Designing a minibinder against dynein light chain roadblock

The target is dynein light chain roadblock, a small subunit of the dynein motor, here from the fish group Percomorphaceae. The binding site takes in an exposed strand, the loops at either end of it and parts of the neighboring helices.

Target sequence: MAGTEHAEVEETLKRIEVHKGVIGTIVVNAEGIPIRTTLDFSTAVQYAGLLRTLTIMARSTVRDIDPQNDLTCLRIRSKKHEILVAPENDFLLIVIQNPCE

The starting design is a 77-residue minibinder: SLNIKVEIKRIKNYIYVGVKIDGILFIFRFPNDDDDDDDDIYVKVSYEEDDDGNLDVTIEVEVNGKKQTFEIILEPQ

Structure prediction before any mutation:
């Protein structure tokens, strides 16, 4: 029954962050604060705000199509980047990576 | 030893304290006082090695009497 939930999250992030092609990670709390990131402050704040807004819309869309469903992952592929957003409990895990990965 | 850097940014009604430890930035948000240009900001980072060789790091940030604490376990590289 004992466990360190922060340690499990950190272990997962460490494994992601060492993968080839990962540019950075951002963890966003329920208030929209990017509480942990491998990126600089300005980039983290910008991405957290924009991606949180988009994720809210995506989650609403999934639930409107099927109220028994829920968003598990949002993947945005662009010319220069691929961005993954995964809702985890009350947090958002955001991974920015090269599209060649 | 840990490489620790602190940065402070004031945006609208908030004070943000960023504590960067070995390339990872941890960000704490506090209310900003309306009438005071002088903020009392204190940051303490302490760590202890556990039985597995991991570092149990505690980040304590205090701004104008309000304290937030964050504990994290960092594995050796």
């Amino acid at each position: 029954m004992a466990g360190t939930e922060h340690a499990e999250v950190e272990e997962t992030l460490k494994r992601i962050e060492v993968h080839k092609g990962v540019i950075g990670t951002i963890v966003v709390n329920a208030e929209g604060i990017p509480i942990r990131t491998t990126l600089d402050f300005s980039t983290a704040v910008q991405y957290a705000g924009l991606l949180r807004t988009l994720t809210i819309m995506a989650r609403s869309t999934v639930r409107d199509i099927d109220p028994q469903n829920d968003l598990t992952c949002l993947r945005i592929r662009s010319k220069k980047h691929e961005i993954l957003v995964a809702p985890e409990n009350d947090f958002l895990l955001i991974v920015i990576q090269n599209p060649c990965e | 030893s840990l490489n620790i850097k602190v940065e402070i940014k004031r945006i609208k009604n908030y004070i943000y304290v960023g504590v960067k430890i070995d390339g990872i930035l941890f960000i704490f948000r506090f209310p900003n006082d309306d009438d005071d240009d002088d903020d009392d900001i204190y940051v303490k980072v302490s760590y202890e090695e556990d039985d597995d060789g991991n570092l149990d790091v505690t980040i304590e940030v205090e701004v104008n009497g309000k304290k937030q604490t964050f504990e994290i376990i960092l594995e050796p590289q």

At the start, the binder's third strand runs alongside the target's strand, with backbone hydrogen bonds from binder L25 to target T37 and from binder I27 to target I35. The binder's first two strands reach target F41, while its sixth lies against the target helix carrying H6 and E10.

All structures and outcomes here are computed, not measured, and each change in binding reflects how a model rates the predicted interface. Every mutation is in the binder, and each mutant is made from the best design so far and compared with it.

Mutant 1. What does G to V at position 18 do? Result: the modelled interface improves, and the mutation is carried forward. Glycine has no side chain, and at this spot in the binder's second strand it makes no consistent contact with the target. Valine reaches the ring of target F41, which binder K9, I11, Y16, L25 and I27 already touch. Binder L25 also picks up a contact with target D40. The likely benefit is fuller nonpolar cover for the aromatic ring.

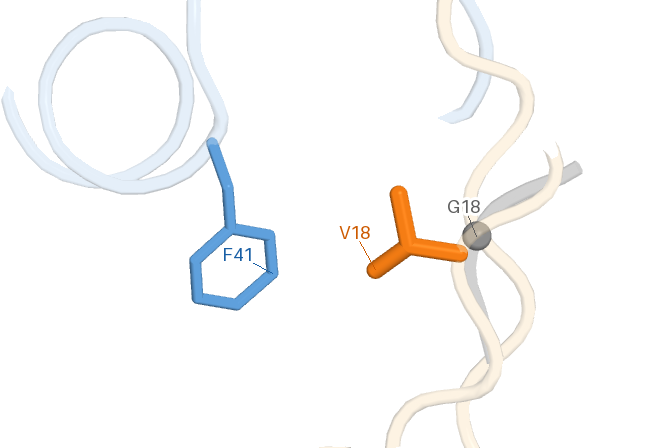
G to V at position 18 beside target F41, with the old side chain in gray, the new one in orange and the target in blue. Here and below, any dashes link polar atoms that lie close in one sampled model; only those that persist from model to model count as bonds in the text.

Mutant 2. How does the binder fare with F to I at position 26, F to L at position 70 and I to K at position 72? Result: it ranks far lower. Beforehand, binder F26 rests against target R36, binder F70 against target H6 and binder I72 against target E10. The mutant cannot be placed reliably on the target, so its contacts are unknown. Removing two aromatic rings may cost packing, but no single mutation can be blamed.

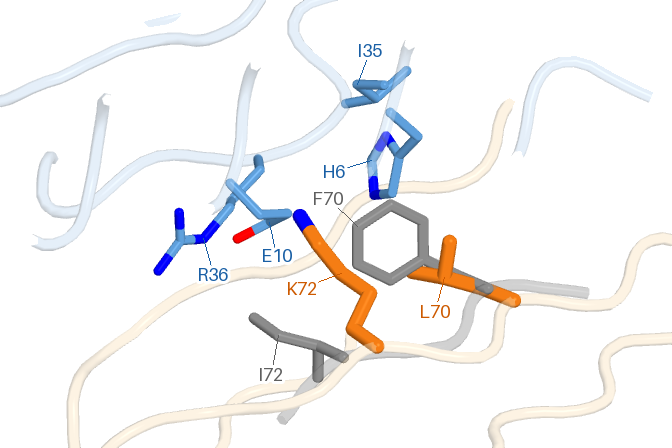
I to K at position 72 and F to L at position 70, overlaid on the earlier design's pose near target H6, E10, I35 and R36.

Mutant 3. What about V to G at position 18 together with I to F at position 72? Result: predicted affinity decreases. Returning to glycine gives up the valine's contact with target F41, and binder L25 loses touch with target D40. In the sixth strand, phenylalanine fails to keep the isoleucine's contact with target E10, despite its greater size. Undoing the first mutation could account for the decline, so the effect of the phenylalanine remains unclear.

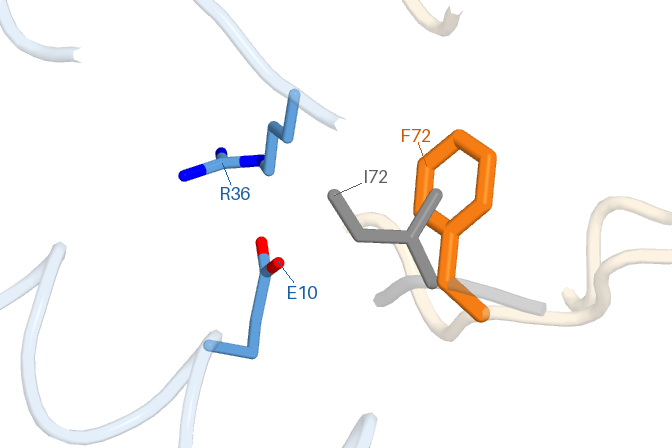
I to F at position 72, shown with target E10 and R36.

Mutant 4. What follows from K to E at position 9 and E to N at position 75? Result: the modelled interface deteriorates. Position 9, in the binder's first strand, lies against target F41 with either side chain. Position 75, in the binder's tail, only grazes target K14 before and after. Both mutations alter charge, but the contacts do not explain the loss.

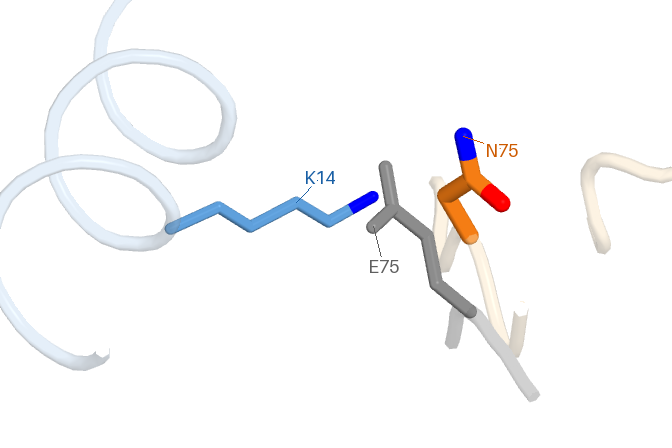
E to N at position 75, shown with target K14.

Mutant 5. What happens with I to L at position 11 and F to Y at position 26? Result: this mutant ranks higher and becomes the best design so far. Tyrosine keeps the ring that leans on target R36 and adds a hydroxyl group, forming a hydrogen bond to target E10. Leucine at position 11, meanwhile, loses the isoleucine's contact with target F41. The new hydrogen bond is a plausible source of the gain, although neither mutation is tested alone.

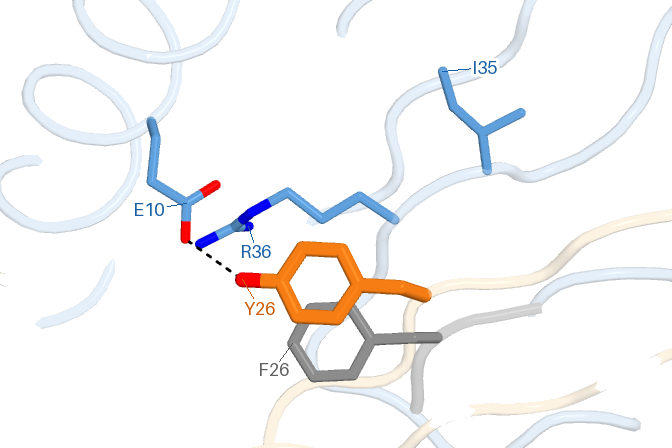
F to Y at position 26, shown with target E10, I35 and R36.

Mutant 6. How does I to K at position 27 affect the interface? Result: predicted affinity decreases sharply. The isoleucine sits in the paired strand, where its backbone bonds to target I35 and its side chain nestles against target P34 and F41. With lysine there, the model finds no dependable arrangement of the complex. A charged group is costly to take out of water, which probably makes it a poor fit beside these nonpolar rings.

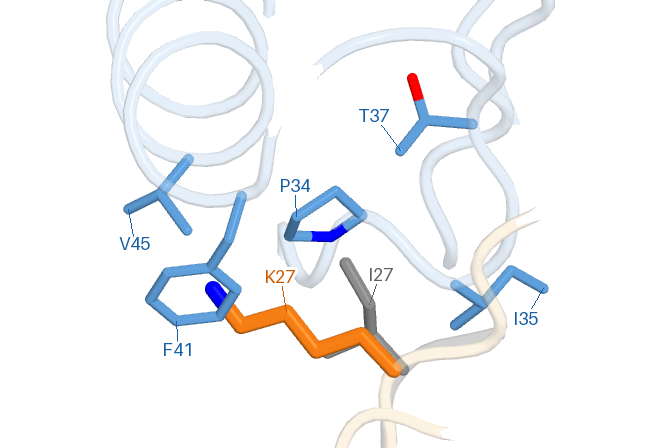
I to K at position 27, overlaid on the earlier design's pose near target P34, I35, T37, F41 and V45.

Mutant 7. What comes of L to F at position 25 plus Y to I at position 26? Result: the modelled interface deteriorates badly. Binder F25 keeps the backbone hydrogen bond to target T37, but now touches target T38 and L39 in place of D40 and F41. Binder I26 still meets target R36, but has no hydroxyl to offer target E10. The bulkier residue, the lost tyrosine or both may be responsible. Keeping that backbone bond is evidently not enough.

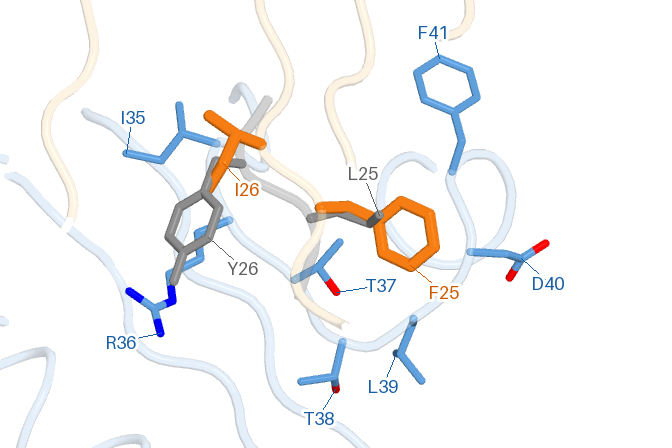
L to F at position 25 and Y to I at position 26, along the target stretch from I35 to F41.

Mutant 8. Where do K to T at position 9 and R to M at position 29 leave the design? Result: it ranks much lower. In the best design so far, binder K9 touches target F41 and binder R29 touches target I33. The mutant's position on the target is too uncertain to read new contacts from. Each mutation removes a long, positively charged side chain, so lost reach or lost charge may matter, but their shares cannot be separated.

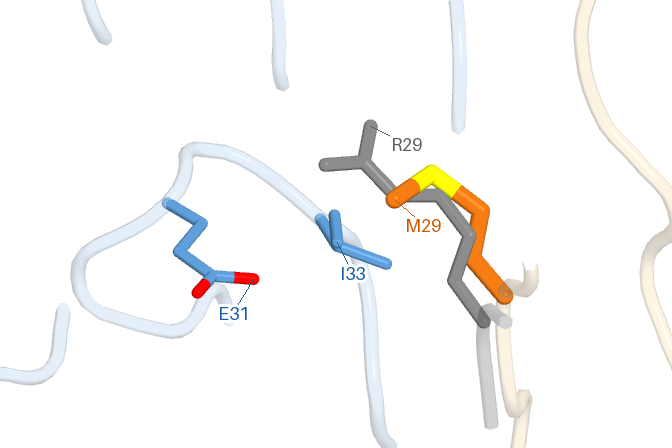
R to M at position 29, shown with target E31 and I33.

Mutant 9. What is the effect of L to N at position 25 with I to W at position 27? Result: there is a large decrease in predicted affinity. Both original residues hydrogen-bond to the target backbone and press their side chains against target F41. The mutant yields no trustworthy bound structure. Tryptophan may be too bulky for the space beside target P34 and F41, though the polar asparagine could also contribute.

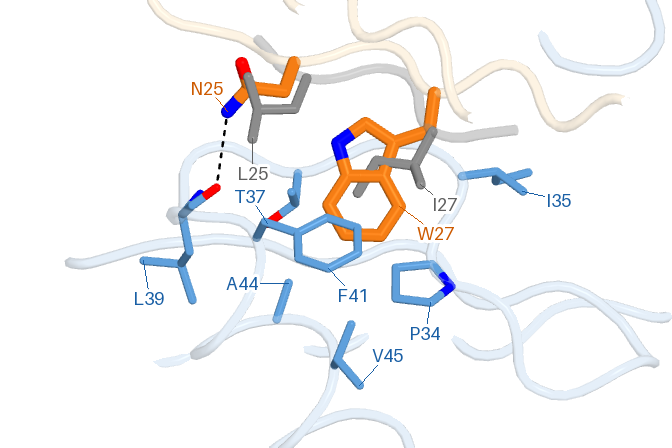
I to W at position 27 and L to N at position 25, with target residues including P34, I35, T37 and F41.

Mutant 10. How do I to D at position 24, I to Y at position 73 and E to Q at position 75 work together? Result: the mutant ranks far lower. Aspartate replaces the isoleucine's packing against target R36 with a salt bridge, but also comes close to the like charge of target E17. Binder I73 rests on target A7, whereas the tyrosine only brushes target K14. Glutamine removes a negative charge near target E11 and also skims target K14. Elsewhere, binder Y26 gains a hydrogen bond to target R36. Lost packing and the new repulsion may outweigh these polar gains.

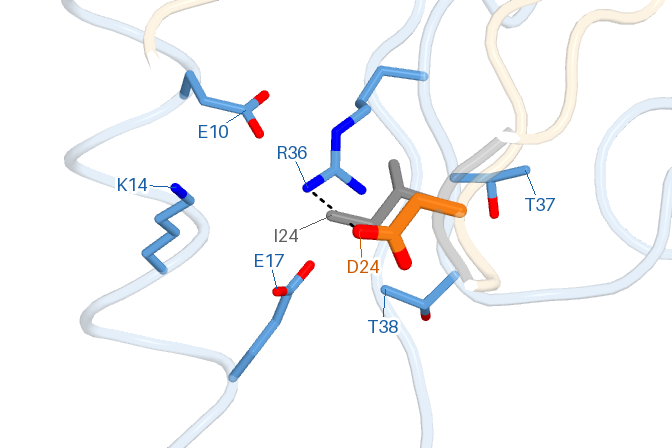
I to D at position 24, with target residues including E10, K14, E17 and R36.

Mutant 11. What does Y to K at position 16 do? Result: the modelled interface deteriorates severely. The tyrosine, in the binder's second strand, lies against target F41, and after this one mutation the binder can no longer be positioned with confidence. A flexible, charged lysine is probably a poor substitute for a broad aromatic face next to that ring.

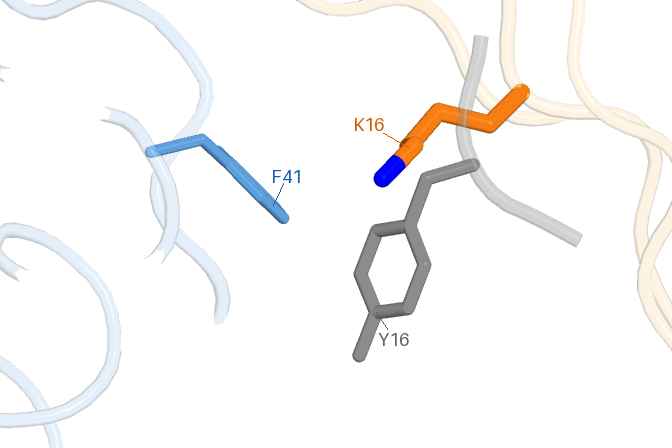
Y to K at position 16, shown with target F41.

Mutant 12. What about L to S at position 25? Result: predicted affinity is essentially unchanged, and the design keeps its leucine. Serine gives up the packing against target T37, D40 and F41, yet retains the backbone hydrogen bond to target T37. This suggests that the leucine side chain is dispensable, perhaps because other binder residues already cover target F41.

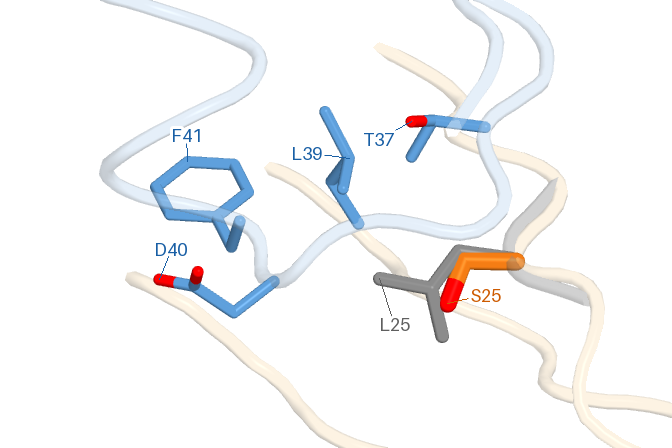
L to S at position 25, shown with target T37, L39, D40 and F41.

Mutant 13. How does the design respond to I to V at position 73? Result: it ranks about the same, so isoleucine stays. Both side chains sit against target A7 from the binder's sixth strand. Valine is one carbon smaller but similarly branched and nonpolar, which appears sufficient for this contact.

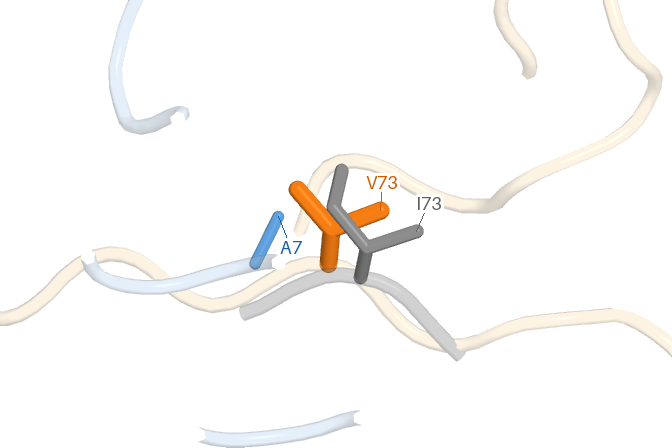
I to V at position 73, shown with target A7.

Mutant 14. What happens with I to R at position 72? Result: predicted affinity decreases. In the best design so far, the isoleucine makes only glancing contact with target E10. Arginine lies against that glutamate and forms a salt bridge with it, but also brings a positive charge close to target R36. Repulsion may outweigh the attraction, a general hazard where opposite charges sit side by side on a target.

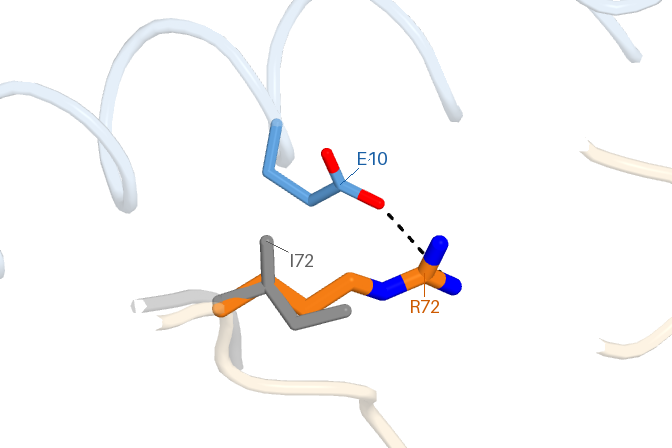
I to R at position 72, shown with target E10.

Mutant 15. What comes of K to H at position 9, L to V at position 11 and E to P at position 71? Result: the modelled interface improves, and all three mutations are carried forward. Histidine maintains the lysine's contact with target F41, now with a ring-bearing side chain. Valine lightly touches the same target residue, which leucine does not consistently reach. At position 71, glutamate grazes target G3 and H6, and proline grazes only the latter. These small shifts do not clearly explain the gain or single out one mutation.

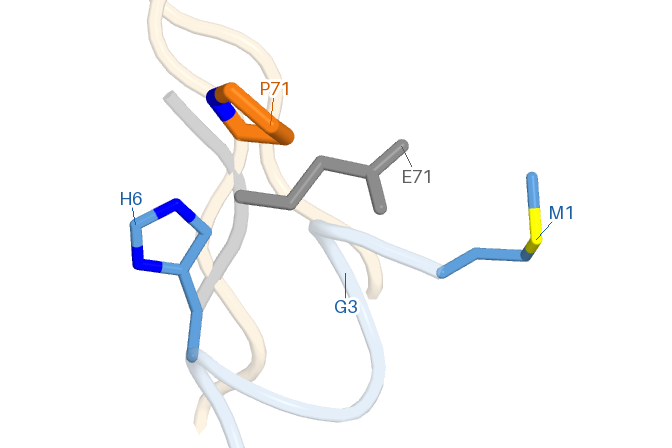
E to P at position 71, shown with target M1, G3 and H6.

Mutant 16. What is the effect of I to V at position 24? Result: the modelled interface holds about level, and isoleucine is retained. Valine leans on target R36 just as isoleucine does, so the smaller nonpolar side chain seems to do the same job.

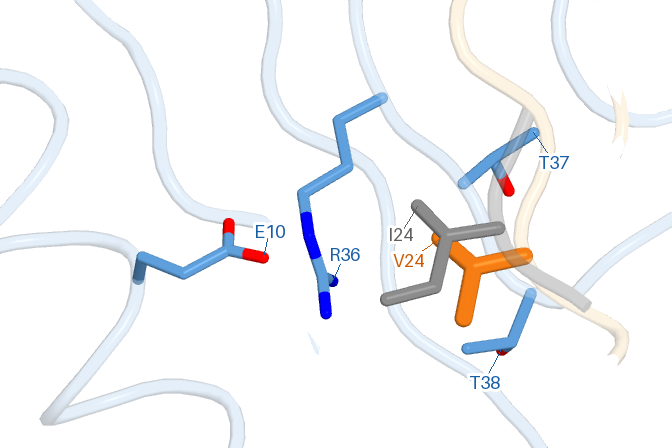
I to V at position 24, shown with target E10, R36, T37 and T38.

Mutant 17. How does L to S at position 25 fare now that the binder carries H9, V11 and P71? Result: the ranking is about the same, and leucine again stays. Serine keeps the backbone hydrogen bond to target T37 and this time also rests against that residue, while the contacts with target D40 and F41 disappear. Seeing the same outcome in a second background supports the idea that this position contributes mainly through its backbone.

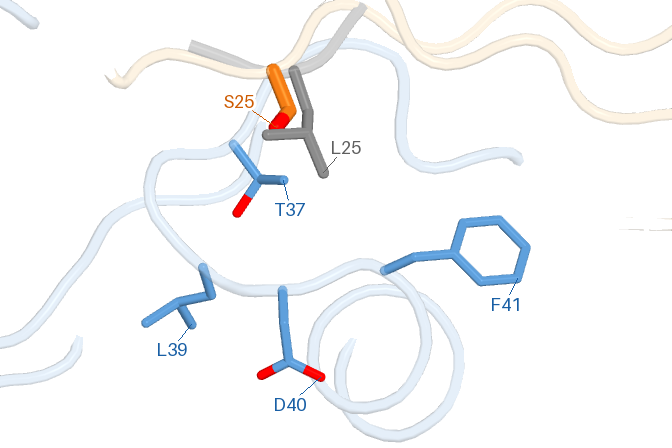
L to S at position 25 in the updated binder, shown with target T37, L39, D40 and F41.

The best design overall is mutant 15: SLNIKVEIHRVKNYIYVVVKIDGILYIFRFPNDDDDDDDDIYVKVSYEEDDDGNLDVTIEVEVNGKKQTFPIILEPQ

It ranks far higher than the starting design, and its interface is predicted with confidence. The net mutations are K to H at position 9, I to V at position 11 (by way of L), G to V at position 18, F to Y at position 26 and E to P at position 71.

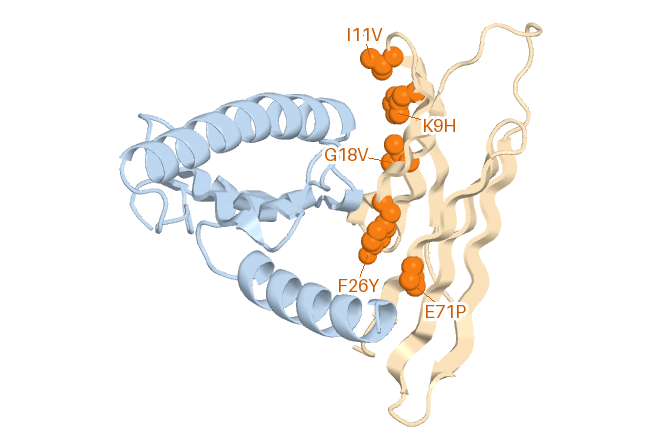
The whole final complex, with the target in pale blue, the binder in pale orange and the side chains that differ from the start as orange spheres.

So what does this target want from a binder? The predictions favor a strand that pairs with the target's own, through backbone hydrogen bonds from binder positions 25 and 27 to target T37 and I35. They also favor a largely nonpolar cradle around target F41, with an aromatic residue at binder position 16, valine at 18 and isoleucine at 27, joined by histidine at 9. Binder position 25 accepts either leucine or serine.

On the other face of the paired strand, the favored designs set isoleucine or valine at binder position 24 and tyrosine at 26 against target R36, with the tyrosine also bonding to target E10. Along the target helix, they keep binder F70 on target H6 and a branched nonpolar residue at binder position 73 on target A7.

The predictions argue most clearly against lysine at binder positions 16 and 27, and also against glycine at 18 and arginine at 72. Isoleucine at binder position 26, tryptophan at 27 and aspartate at 24 are suspect too, though they appear only alongside other mutations. A new salt bridge to target E10 or R36 is no guarantee of higher predicted affinity, since a charge that suits one target residue here can land beside another that repels it.